# Edits to a minibinder against a bacterial PgdA/CDA1 family deacetylase

The target was a bacterial peptidoglycan/xylan/chitin deacetylase of the PgdA/CDA1 family.

Target sequence: MNARDLIGYGIHPPHPRWPDNARVAVQFVLNVEEGAESCILNGDTCSEAYLHELPGRASRANERDLSVESMYEYGSRAGVWRILRLFSERELTLTAFAAGRALELNPEIGRVLAEAGHEVAGHGYRWLDYRNIPEDEERRHIVLTIETIERHCGLRPVGWYTGRGSCNTRRLVRETGELLYSSDAYNDDLPYWLDGSPPHLVIPYTLVNNDVRYLLPNGFASGDDFFRSRLCENSKSVFL

Starting binder sequence: MISLNINIFMSPDDDDPESDPDDDLFYFELILREFFSKGLSKEEQEKLIDNLMKIFNLEDDENFKELLEFIFELSDVL

Folding the sequences together gives this model.
Amino acid sequence: MNARDLIGYGIHPPHPRWPDNARVAVQFVLNVEEGAESCILNGDTCSEAYLHELPGRASRANERDLSVESMYEYGSRAGVWRILRLFSERELTLTAFAAGRALELNPEIGRVLAEAGHEVAGHGYRWLDYRNIPEDEERRHIVLTIETIERHCGLRPVGWYTGRGSCNTRRLVRETGELLYSSDAYNDDLPYWLDGSPPHLVIPYTLVNNDVRYLLPNGFASGDDFFRSRLCENSKSVFL
Amino acid sequence: MISLNINIFMSPDDDDPESDPDDDLFYFELILREFFSKGLSKEEQEKLIDNLMKIFNLEDDENFKELLEFIFELSDVL
């Protein structure tokens, strides 16, 4: 049972001492989710209703939502390539949080990620709310995601981010013994270690710096809303 | 739909006794809001970059300037 830690580093957080005495650590995270969302064609019981550009659109039981599918398709058909070309042109790398099913449905994404030397971390096998998924199935999805990333990208991931995880997610991730860090936390401005054997690194994920926040029904309408939400934002991967 | 997230972690400037990483993080996050909320003209971008360089006391740091310019380029792709 995971107790809450409301203290963290407390009033005097540590000086992080980034490599090369850098002032800023930046992590660019590309979410590769398209095709892994709830969809009748995947055998799901409803259409996807989360994080699409039609605010308030309800999930459709046993019925496809072709407008929502079309919006997700853009990311896989075009959007991902626009981003990857820019990173290639600037000789920069990113971390892809990749859903296993998304890589199966568009394998060229995994090939290009690998050839460019980007990190690929696991983002679940499906892009679903795992609270409704039995523990044994979630465990199988974690293993399947690792294997799918290895198959399509050539390396097993060392990072993990479910997003909509279950109460079991962190334990299951740590039980693999090969996922060295996870980002299923929104609770600090710095990375932090969890005790254990082996210890586990937590790199908090910030929703405020995610472009998707402008798609939520009550997105940031003013500077005040933005500032109230931002207290937990962090990044890494580029040291300056 | 594309989803890109930028995680930013700051440290104090050891050479500036007035350095406050919470203020620096605040200004970075304000810039990111502008990237994803609306476009800026090239003139507006240059002014914002110049101001951030001054706030961070990094006016001569080419790597930091290139980072800010790259973040603006991302807004054009998204």
């Amino acid at each position: 049972m995971n107790a809450r830690d409301l203290i963290g580093y407390g009033i005097h957080p540590p000086h992080p001492r980034w490599p090369d005495n850098a002032r800023v650590a930046v992590q660019f995270v590309l979410n590769v989710e398209e095709g892994a969302e709830s969809c009748i064609l995947n055998g799901d019981t409803c259409s996807e209703a989360y994080l699409h550009e039609l605010p308030g659109r309800a999930s459709r039981a046993n019925e496809r939502d072709l407008s929502v599918e079309s919006m997700y398709e853009y990311g896989s058909r075009a959007g991902v390539w626009r981003i990857l070309r820019l990173f290639s042109e600037r000789e920069l790398t990113l971390t892809a949080f990749a859903a296993g099913r998304a890589l199966e449905l568009n394998p060229e994404i995994g090939r290009v990620l690998a050839e460019a030397g980007h990190e690929v971390a696991g983002h679940g096998y499906r892009w679903l709310d795992y609270r409704n998924i039995p523990e044994d199935e979630e465990r199988r999805h974690i293993v399947l995601t690792i294997e799918t990333i290895e198959r399509h990208c050539g390396l097993r991931p060392v990072g993990w981010y479910t997003g909509r995880g279950s109460c079991n997610t962190r334990r299951l991730v740590r039980e693999t013994g090969e996922l060295l860090y996870s980002s299923d936390a929104y609770n600090d401005d710095l990375p932090y270690w969890l005790d254990g054997s082996p210890p586990h690194l937590v790199i908090p994920y910030t929703l405020v710096n995610n472009d998707v926040r402008y798609l939520l029904p009550n997105g940031f309408a003013s500077g005040d809303d933005f500032f109230r939400s931002r207290l937990c934002e962090n990044s890494k991967s580029v040291f300056l | 739909m594309i989803s890109l997230n930028i995680n930013i972690f700051m440290s104090p400037d050891d050479d500036d006794p007035e350095s406050d990483p919470d203020d620096d993080l605040f200004y970075f996050e304000l810039i990111l809001r502008e990237f994803f909320s609306k476009g800026l003209s090239k003139e507006e971008q240059e002014k914002l970059i110049d101001n951030l360089m001054k706030i961070f006391n990094l006016e001569d740091d080419e790597n930091f300037k290139e980072l800010l310019e790259f973040i603006f380029e991302l807004s054009d792709v998204l």

All structures and outcomes here reflect how a predictive model saw the interface, and none was measured in a laboratory.

1. The binder loop edit M10I left predicted affinity about level with that of the parent, the best design so far and here the starting sequence. Met10 had rested against target Val24, whereas isoleucine only grazed Val24 and nearby Trp18, Arg23 and Leu190. The branched side chain apparently offered no advantage, and it was not kept.

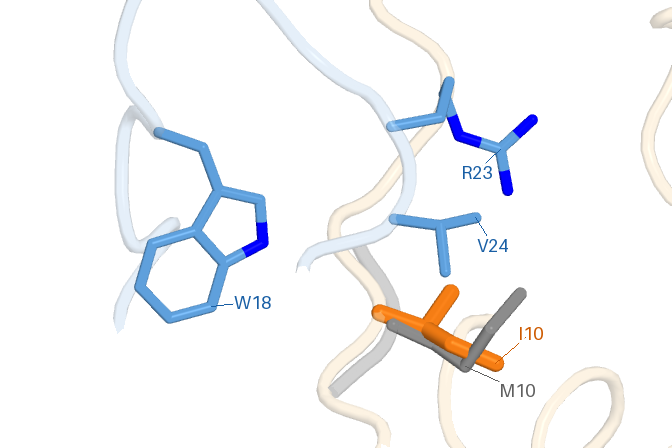
The M10I edit near target Trp18, Arg23 and Val24, with the old side chain in gray, the new one in orange and target residues in blue. Throughout, dashed lines are the polar contacts of just the one model drawn; a bond that most other predictions lack is treated as absent in the text.

2. Predicted affinity fell with E29A and L32E, both in the binder's first helix. Alanine removed a salt bridge to target Arg230, and Glu32 made only glancing contacts. The binder also shifted, losing salt bridges to target Arg17 and Arg23. The lost charge pairs may explain the decline, although neither edit was tested alone. The parent was retained.

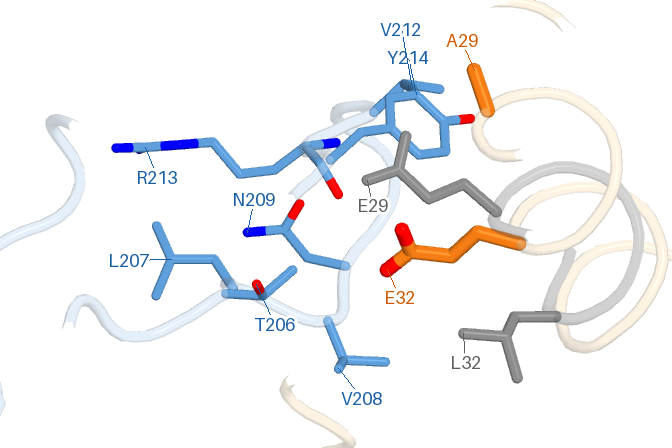
The E29A and L32E edits, with target Thr206, Leu207, Asn209, Arg213 and Tyr214.

3. L4I, in the binder's strand, made no appreciable difference to predicted affinity. The pose moved, and the side chain traded packing on target Leu30 for packing on Val29 and Phe87. This looked like an even exchange of hydrophobic contacts, and the parent stood.

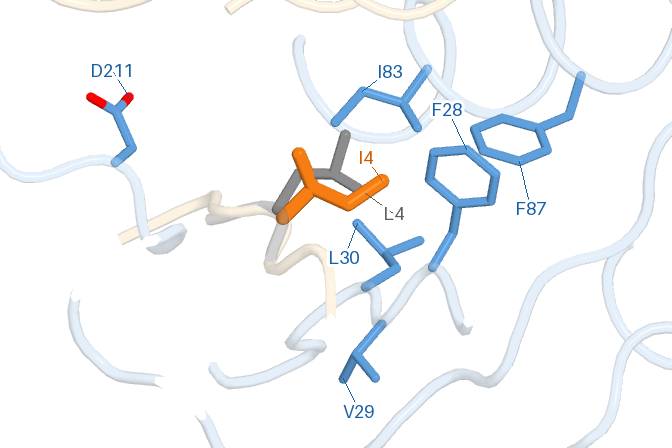
The L4I edit among target Val29, Leu30 and Phe87.

4. A variant combining F9I in a loop with D22N and F36P in the first helix lowered predicted affinity and was dropped. It could not be placed reliably on the target, so its contacts were unknown. In the parent, Phe9 sat in a largely hydrophobic pocket that included target Trp18, Ala25, Pro191 and Ile203. Isoleucine may have underfilled this pocket, or proline may have disrupted the helix, outweighing any benefit from removing a negative charge near target Asp189.

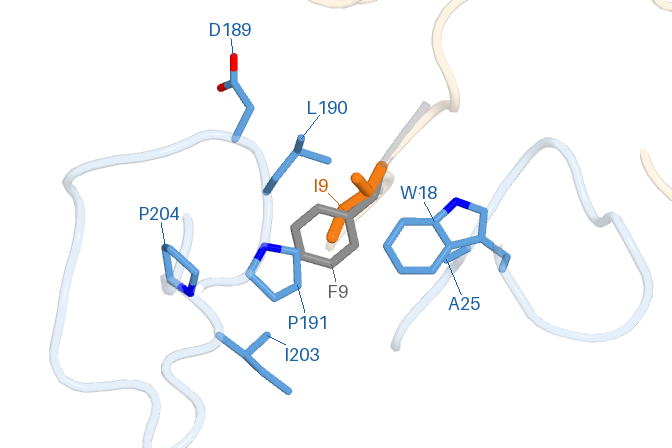
The F9I edit, with target Trp18, Ala25, Pro191 and Ile203.

5. When L4I was paired with the loop edit S11A, predicted affinity rose, and this variant became the parent. Binder Ile4 lay against target Phe87. Ala11 gave up serine's side-chain hydrogen bonds but kept its backbone bonds to target Arg23 and now packed on that residue as well as Pro16. Nearby, the backbone of binder Phe9 gained a hydrogen bond to target Trp18. Because L4I alone had been neutral, the gain probably came from S11A or the combination, perhaps through closer seating of the loop.

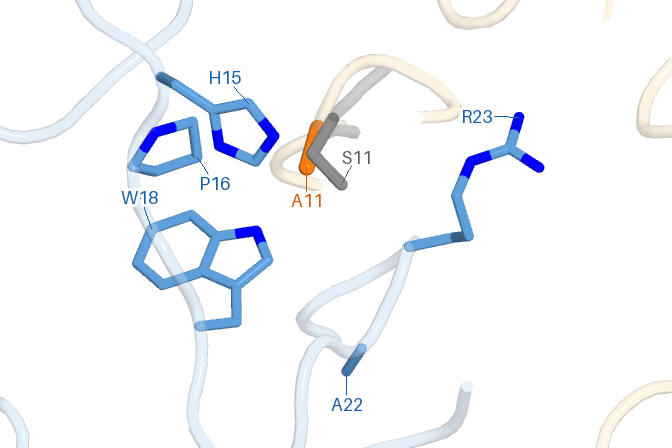
The S11A edit beside target Pro16, Trp18, Ala22 and Arg23.

6. I2T and N7Q, flanking the strand, together with R33Q in the first helix, raised predicted affinity. Ile2 had made nonpolar contacts around target Gly75 and Val80. Threonine still touched both while adding hydrogen bonds to target Glu34 and the Gly75 backbone, which suggested a partly polar site. The longer Gln7 packed along target Gln27 and Tyr205 and reached the Pro204 backbone, whereas Gln33 lost arginine's packing on target Val208. The pose shifted, bringing the backbone of binder Ile4 into hydrogen bonding with target Asp211. All three edits were carried forward, their separate shares unresolved.

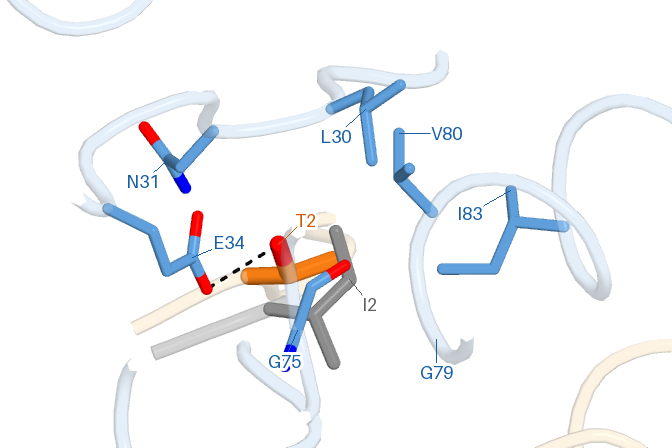
The I2T edit, with target Glu34, Gly75, Val80 and Ile83.

7. The loop edits I8H and S19H, made with F36Y in the first helix, reduced predicted affinity. His8 gained packing on target Thr206 and His19 a hydrogen bond to target Arg23, but Tyr36 lost the packing that phenylalanine had made on target Asp211 and Tyr214. The binder also moved, giving up backbone hydrogen bonds from its Ile4 and Ala11. These losses presumably outweighed the new contacts, and none of the edits was kept.

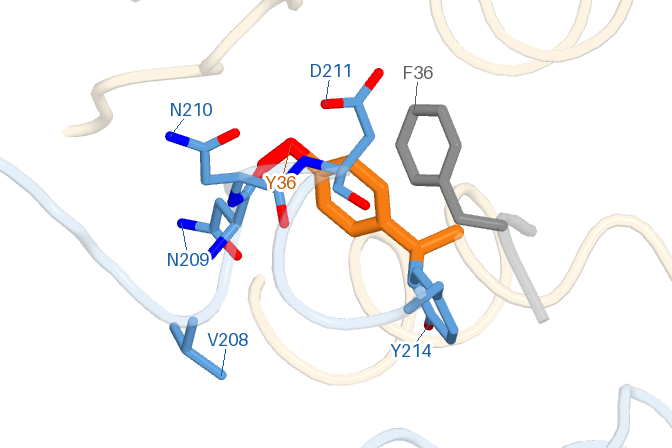
The F36Y edit near target Val208, Asp211 and Tyr214.

8. With E29T in the first helix and L58S in a loop, predicted affinity fell, leaving the parent in place. Binder position 29 only brushed the target before and after. Leu58, however, had leaned on target Lys236, and the small, polar serine found no lasting partner. That loss was a plausible cause, though it was not isolated.

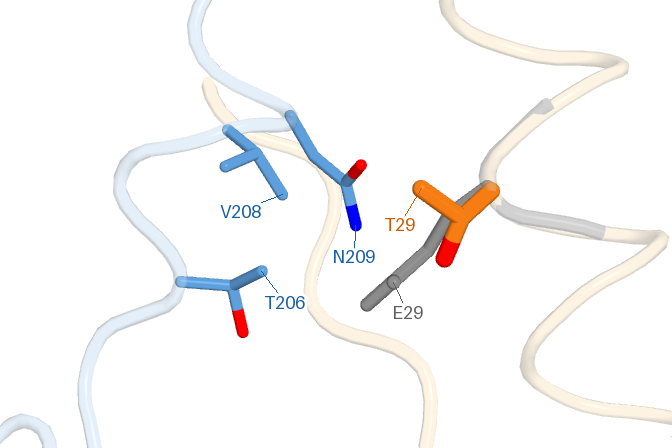
The E29T edit, with target Thr206, Val208 and Asn209.

9. The reversion Q7N, combined with Y27F and K38M, brought a fall in predicted affinity and was discarded. The shorter Asn7 formed hydrogen bonds with target Gln27 and Thr206 but no longer packed along Gln27 and Tyr205. In the first helix, Phe27 lost tyrosine's contacts with target Phe226 and Ser229, while binder loop position 38 stayed off the interface. Either set of lost contacts could have been responsible.

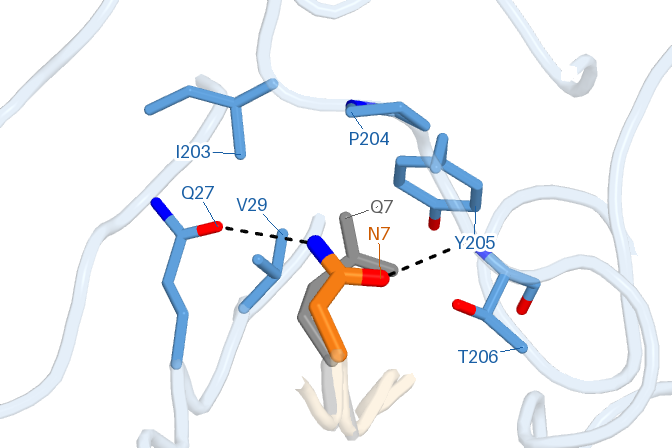
The Q7N edit beside target Gln27, Pro204, Tyr205 and Thr206.

10. I4L and F9Y together caused a large fall in predicted affinity, and neither was kept. Leu4 remained among hydrophobic residues but lost the backbone hydrogen bonds to target Asp211. Tyr9 stayed in its pocket and bonded to the backbone of target Pro204, yet no longer packed on Asp189 and Leu190. Burying a hydroxyl there may have cost more than the new bond returned.

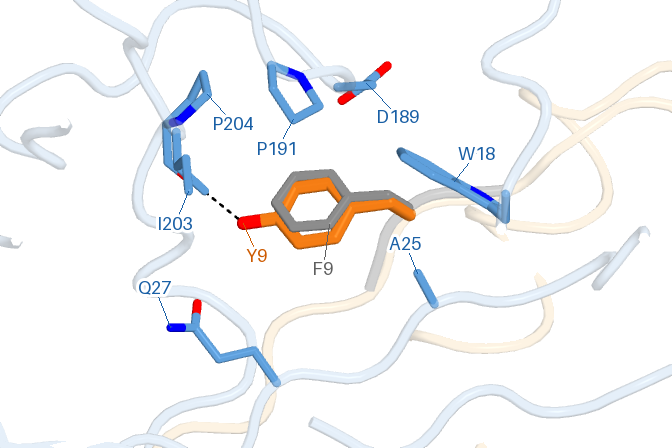
The F9Y edit among target Trp18, Asp189, Pro191, Ile203 and Pro204.

11. I4L alone also lowered predicted affinity, though less steeply. Leucine again gained target Phe28 and Ile83 at the expense of Val29 and Asp211. Isoleucine's β-branched shape generally suits strands, but the two residues had been equivalent in variant 3, so the preference seemed to depend on the surrounding edits or pose. Comparison with variant 10 implied that F9Y had added its own penalty there. Ile4 was retained.

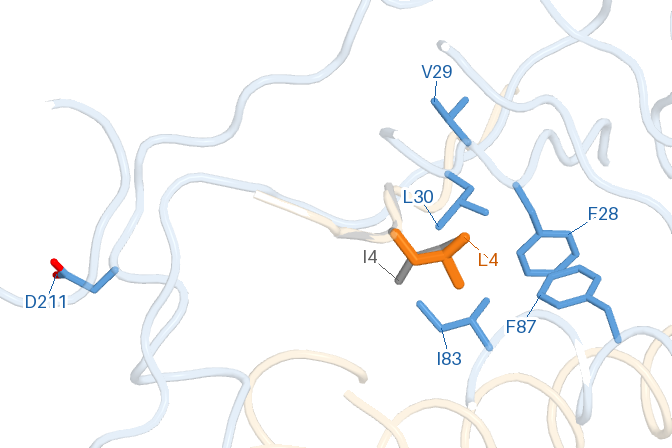
The I4L edit, with target Phe28, Val29, Ile83, Phe87 and Asp211.

12. Predicted affinity declined with the loop edit D61E, which was not adopted. Asp61 had touched target Lys236 and hydrogen-bonded to its backbone, whereas glutamate made no stable contact. Binder Ile4 also lost a hydrogen bond to target Asp211. Since the charge was unchanged, the extra length was the likely problem.

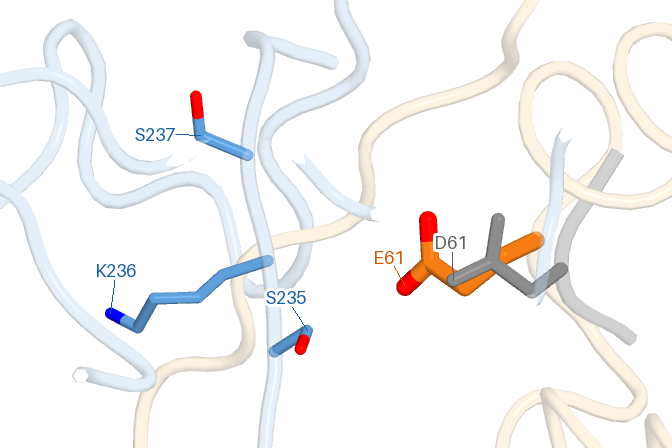
The D61E edit near target Ser235, Lys236 and Ser237.

13. F56L, in the second helix, increased predicted affinity and gave a new parent. Phe56 had merely skimmed target Leu231, while Leu56 formed a hydrogen bond to target Arg23 through its backbone. Binder Met1, Phe64 and Leu74 gained packing on target Leu51, Val24 and Phe87, respectively. The smaller side chain may therefore have acted indirectly, letting the helices settle against the target.

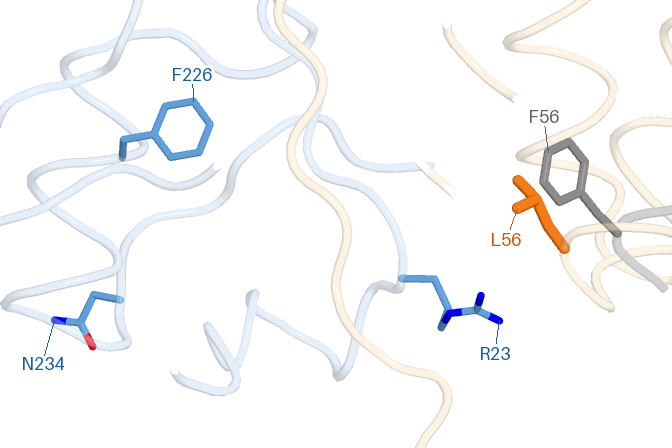
The F56L edit, with target Arg23, Phe226 and Asn234.

14. At the binder's N-terminus, M1P left predicted affinity essentially unchanged. Proline preserved packing on target Leu51 and Tyr72 and added Trp127, but lost His52, Met71 and the backbone hydrogen bond to Glu33. The site appeared to tolerate either nonpolar residue, and Met1 stayed.

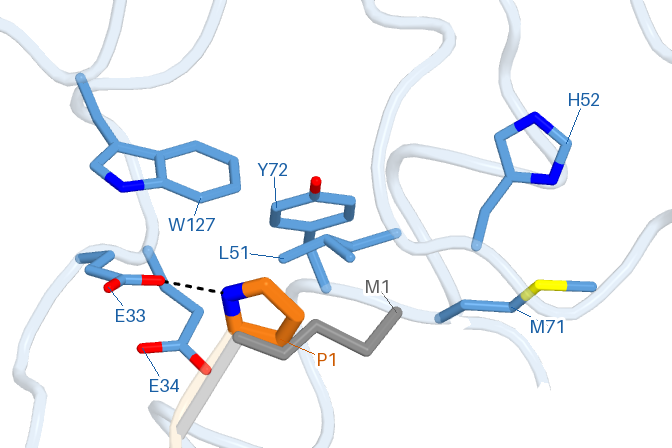
The M1P edit among target Glu33, Leu51, His52, Met71, Tyr72 and Trp127.

15. Predicted affinity fell sharply when N5H in the strand was combined with the loop edits D14W and L78Y. His5 preserved backbone pairing with target Val29 and added contacts with Thr206. Trp14 packed on target His15 but forfeited aspartate's salt bridge to Arg17, and Tyr78 lost leucine's contact with target Ile83. Those losses may have driven the fall, but no single edit could be blamed. The variant was set aside.

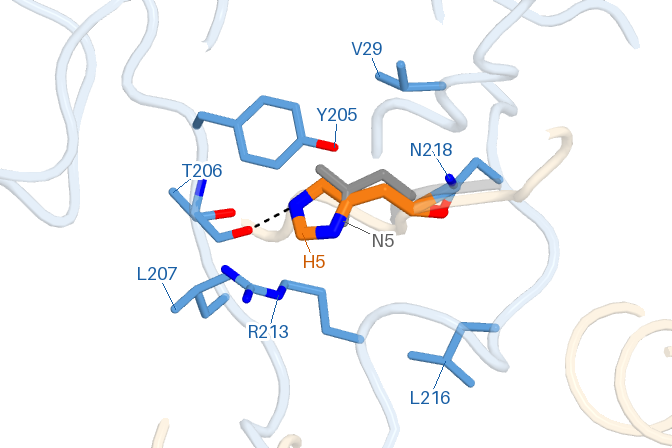
The N5H edit beside target Val29, Tyr205 and Thr206.

16. With Q7L and D61N in loops and I71V in the third helix, predicted affinity held steady, and the parent was kept. Leu7 lacked glutamine's side-chain hydrogen bonds but still lay along target Gln27 and Tyr205 and also reached Val29. This suggested that packing, which asparagine had lacked, mattered more here than polarity, although the edits could have offset one another. Binder position 61 was off the interface in both this parent and the variant, and Val71 maintained contact with target Phe28.

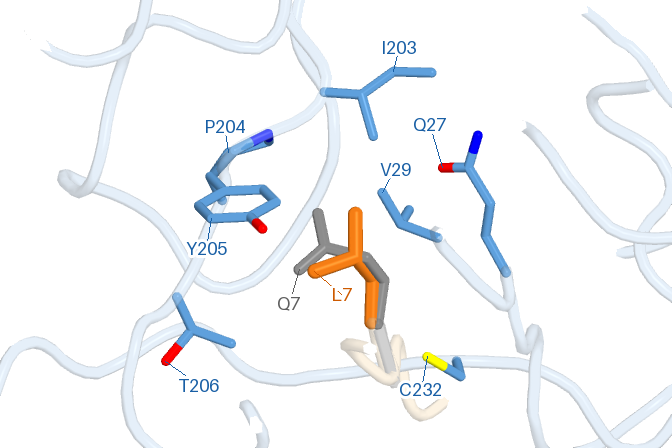
The Q7L edit, with target Gln27, Val29, Tyr205 and Thr206.

The best design overall was variant 13, which carried I2T, L4I, N7Q, S11A, R33Q and F56L. Its predicted affinity was far above that of the starting binder, and its interface was modelled with confidence.

Final binder sequence: MTSINIQIFMAPDDDDPESDPDDDLFYFELILQEFFSKGLSKEEQEKLIDNLMKILNLEDDENFKELLEFIFELSDVL

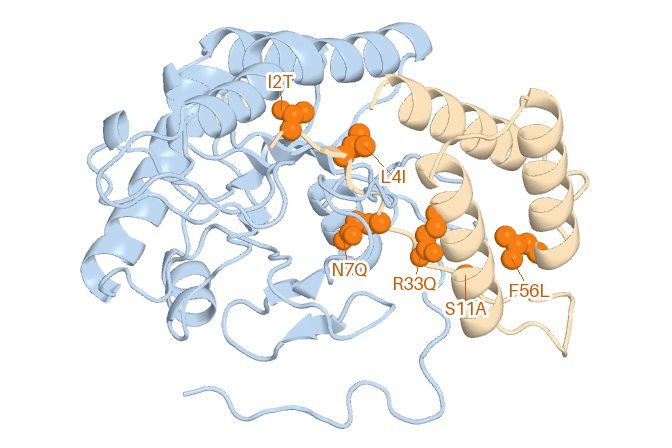
The final complex, with the target in pale blue, the binder in pale orange and side chains that differ from the start as orange spheres.

The predictions favored an extended N-terminal segment whose backbone paired with target Asn31, Val29, Gln27, Ala25 and Arg23. Along this segment, the best design had a small hydroxyl-bearing residue at position 2, isoleucine at 4, a side chain long enough to pack on target Tyr205 at 7, phenylalanine at 9 and alanine at 11. Several of these preferences rested on combined edits. Binder Asp13, Asp14 and Asp24 supplied negative charge to target Arg17 and Arg23. In the third helix, hydrophobic Leu67, Phe70, Ile71 and Leu74 covered the target patch around Phe28, Leu86 and Phe87, with binder Glu73 pairing with target Arg90. Leucine was preferred to phenylalanine at binder position 56.

The predictions disfavored variants that replaced binder Phe9 with tyrosine or isoleucine, removed salt bridges to target arginines, or gave up hydrophobic contacts at binder positions 36, 58 or 78, although each of these changes came with other edits. Lengthening Asp61 was unfavorable while it touched the target, and added hydrogen bonds did not reliably raise predicted affinity when existing packing was lost.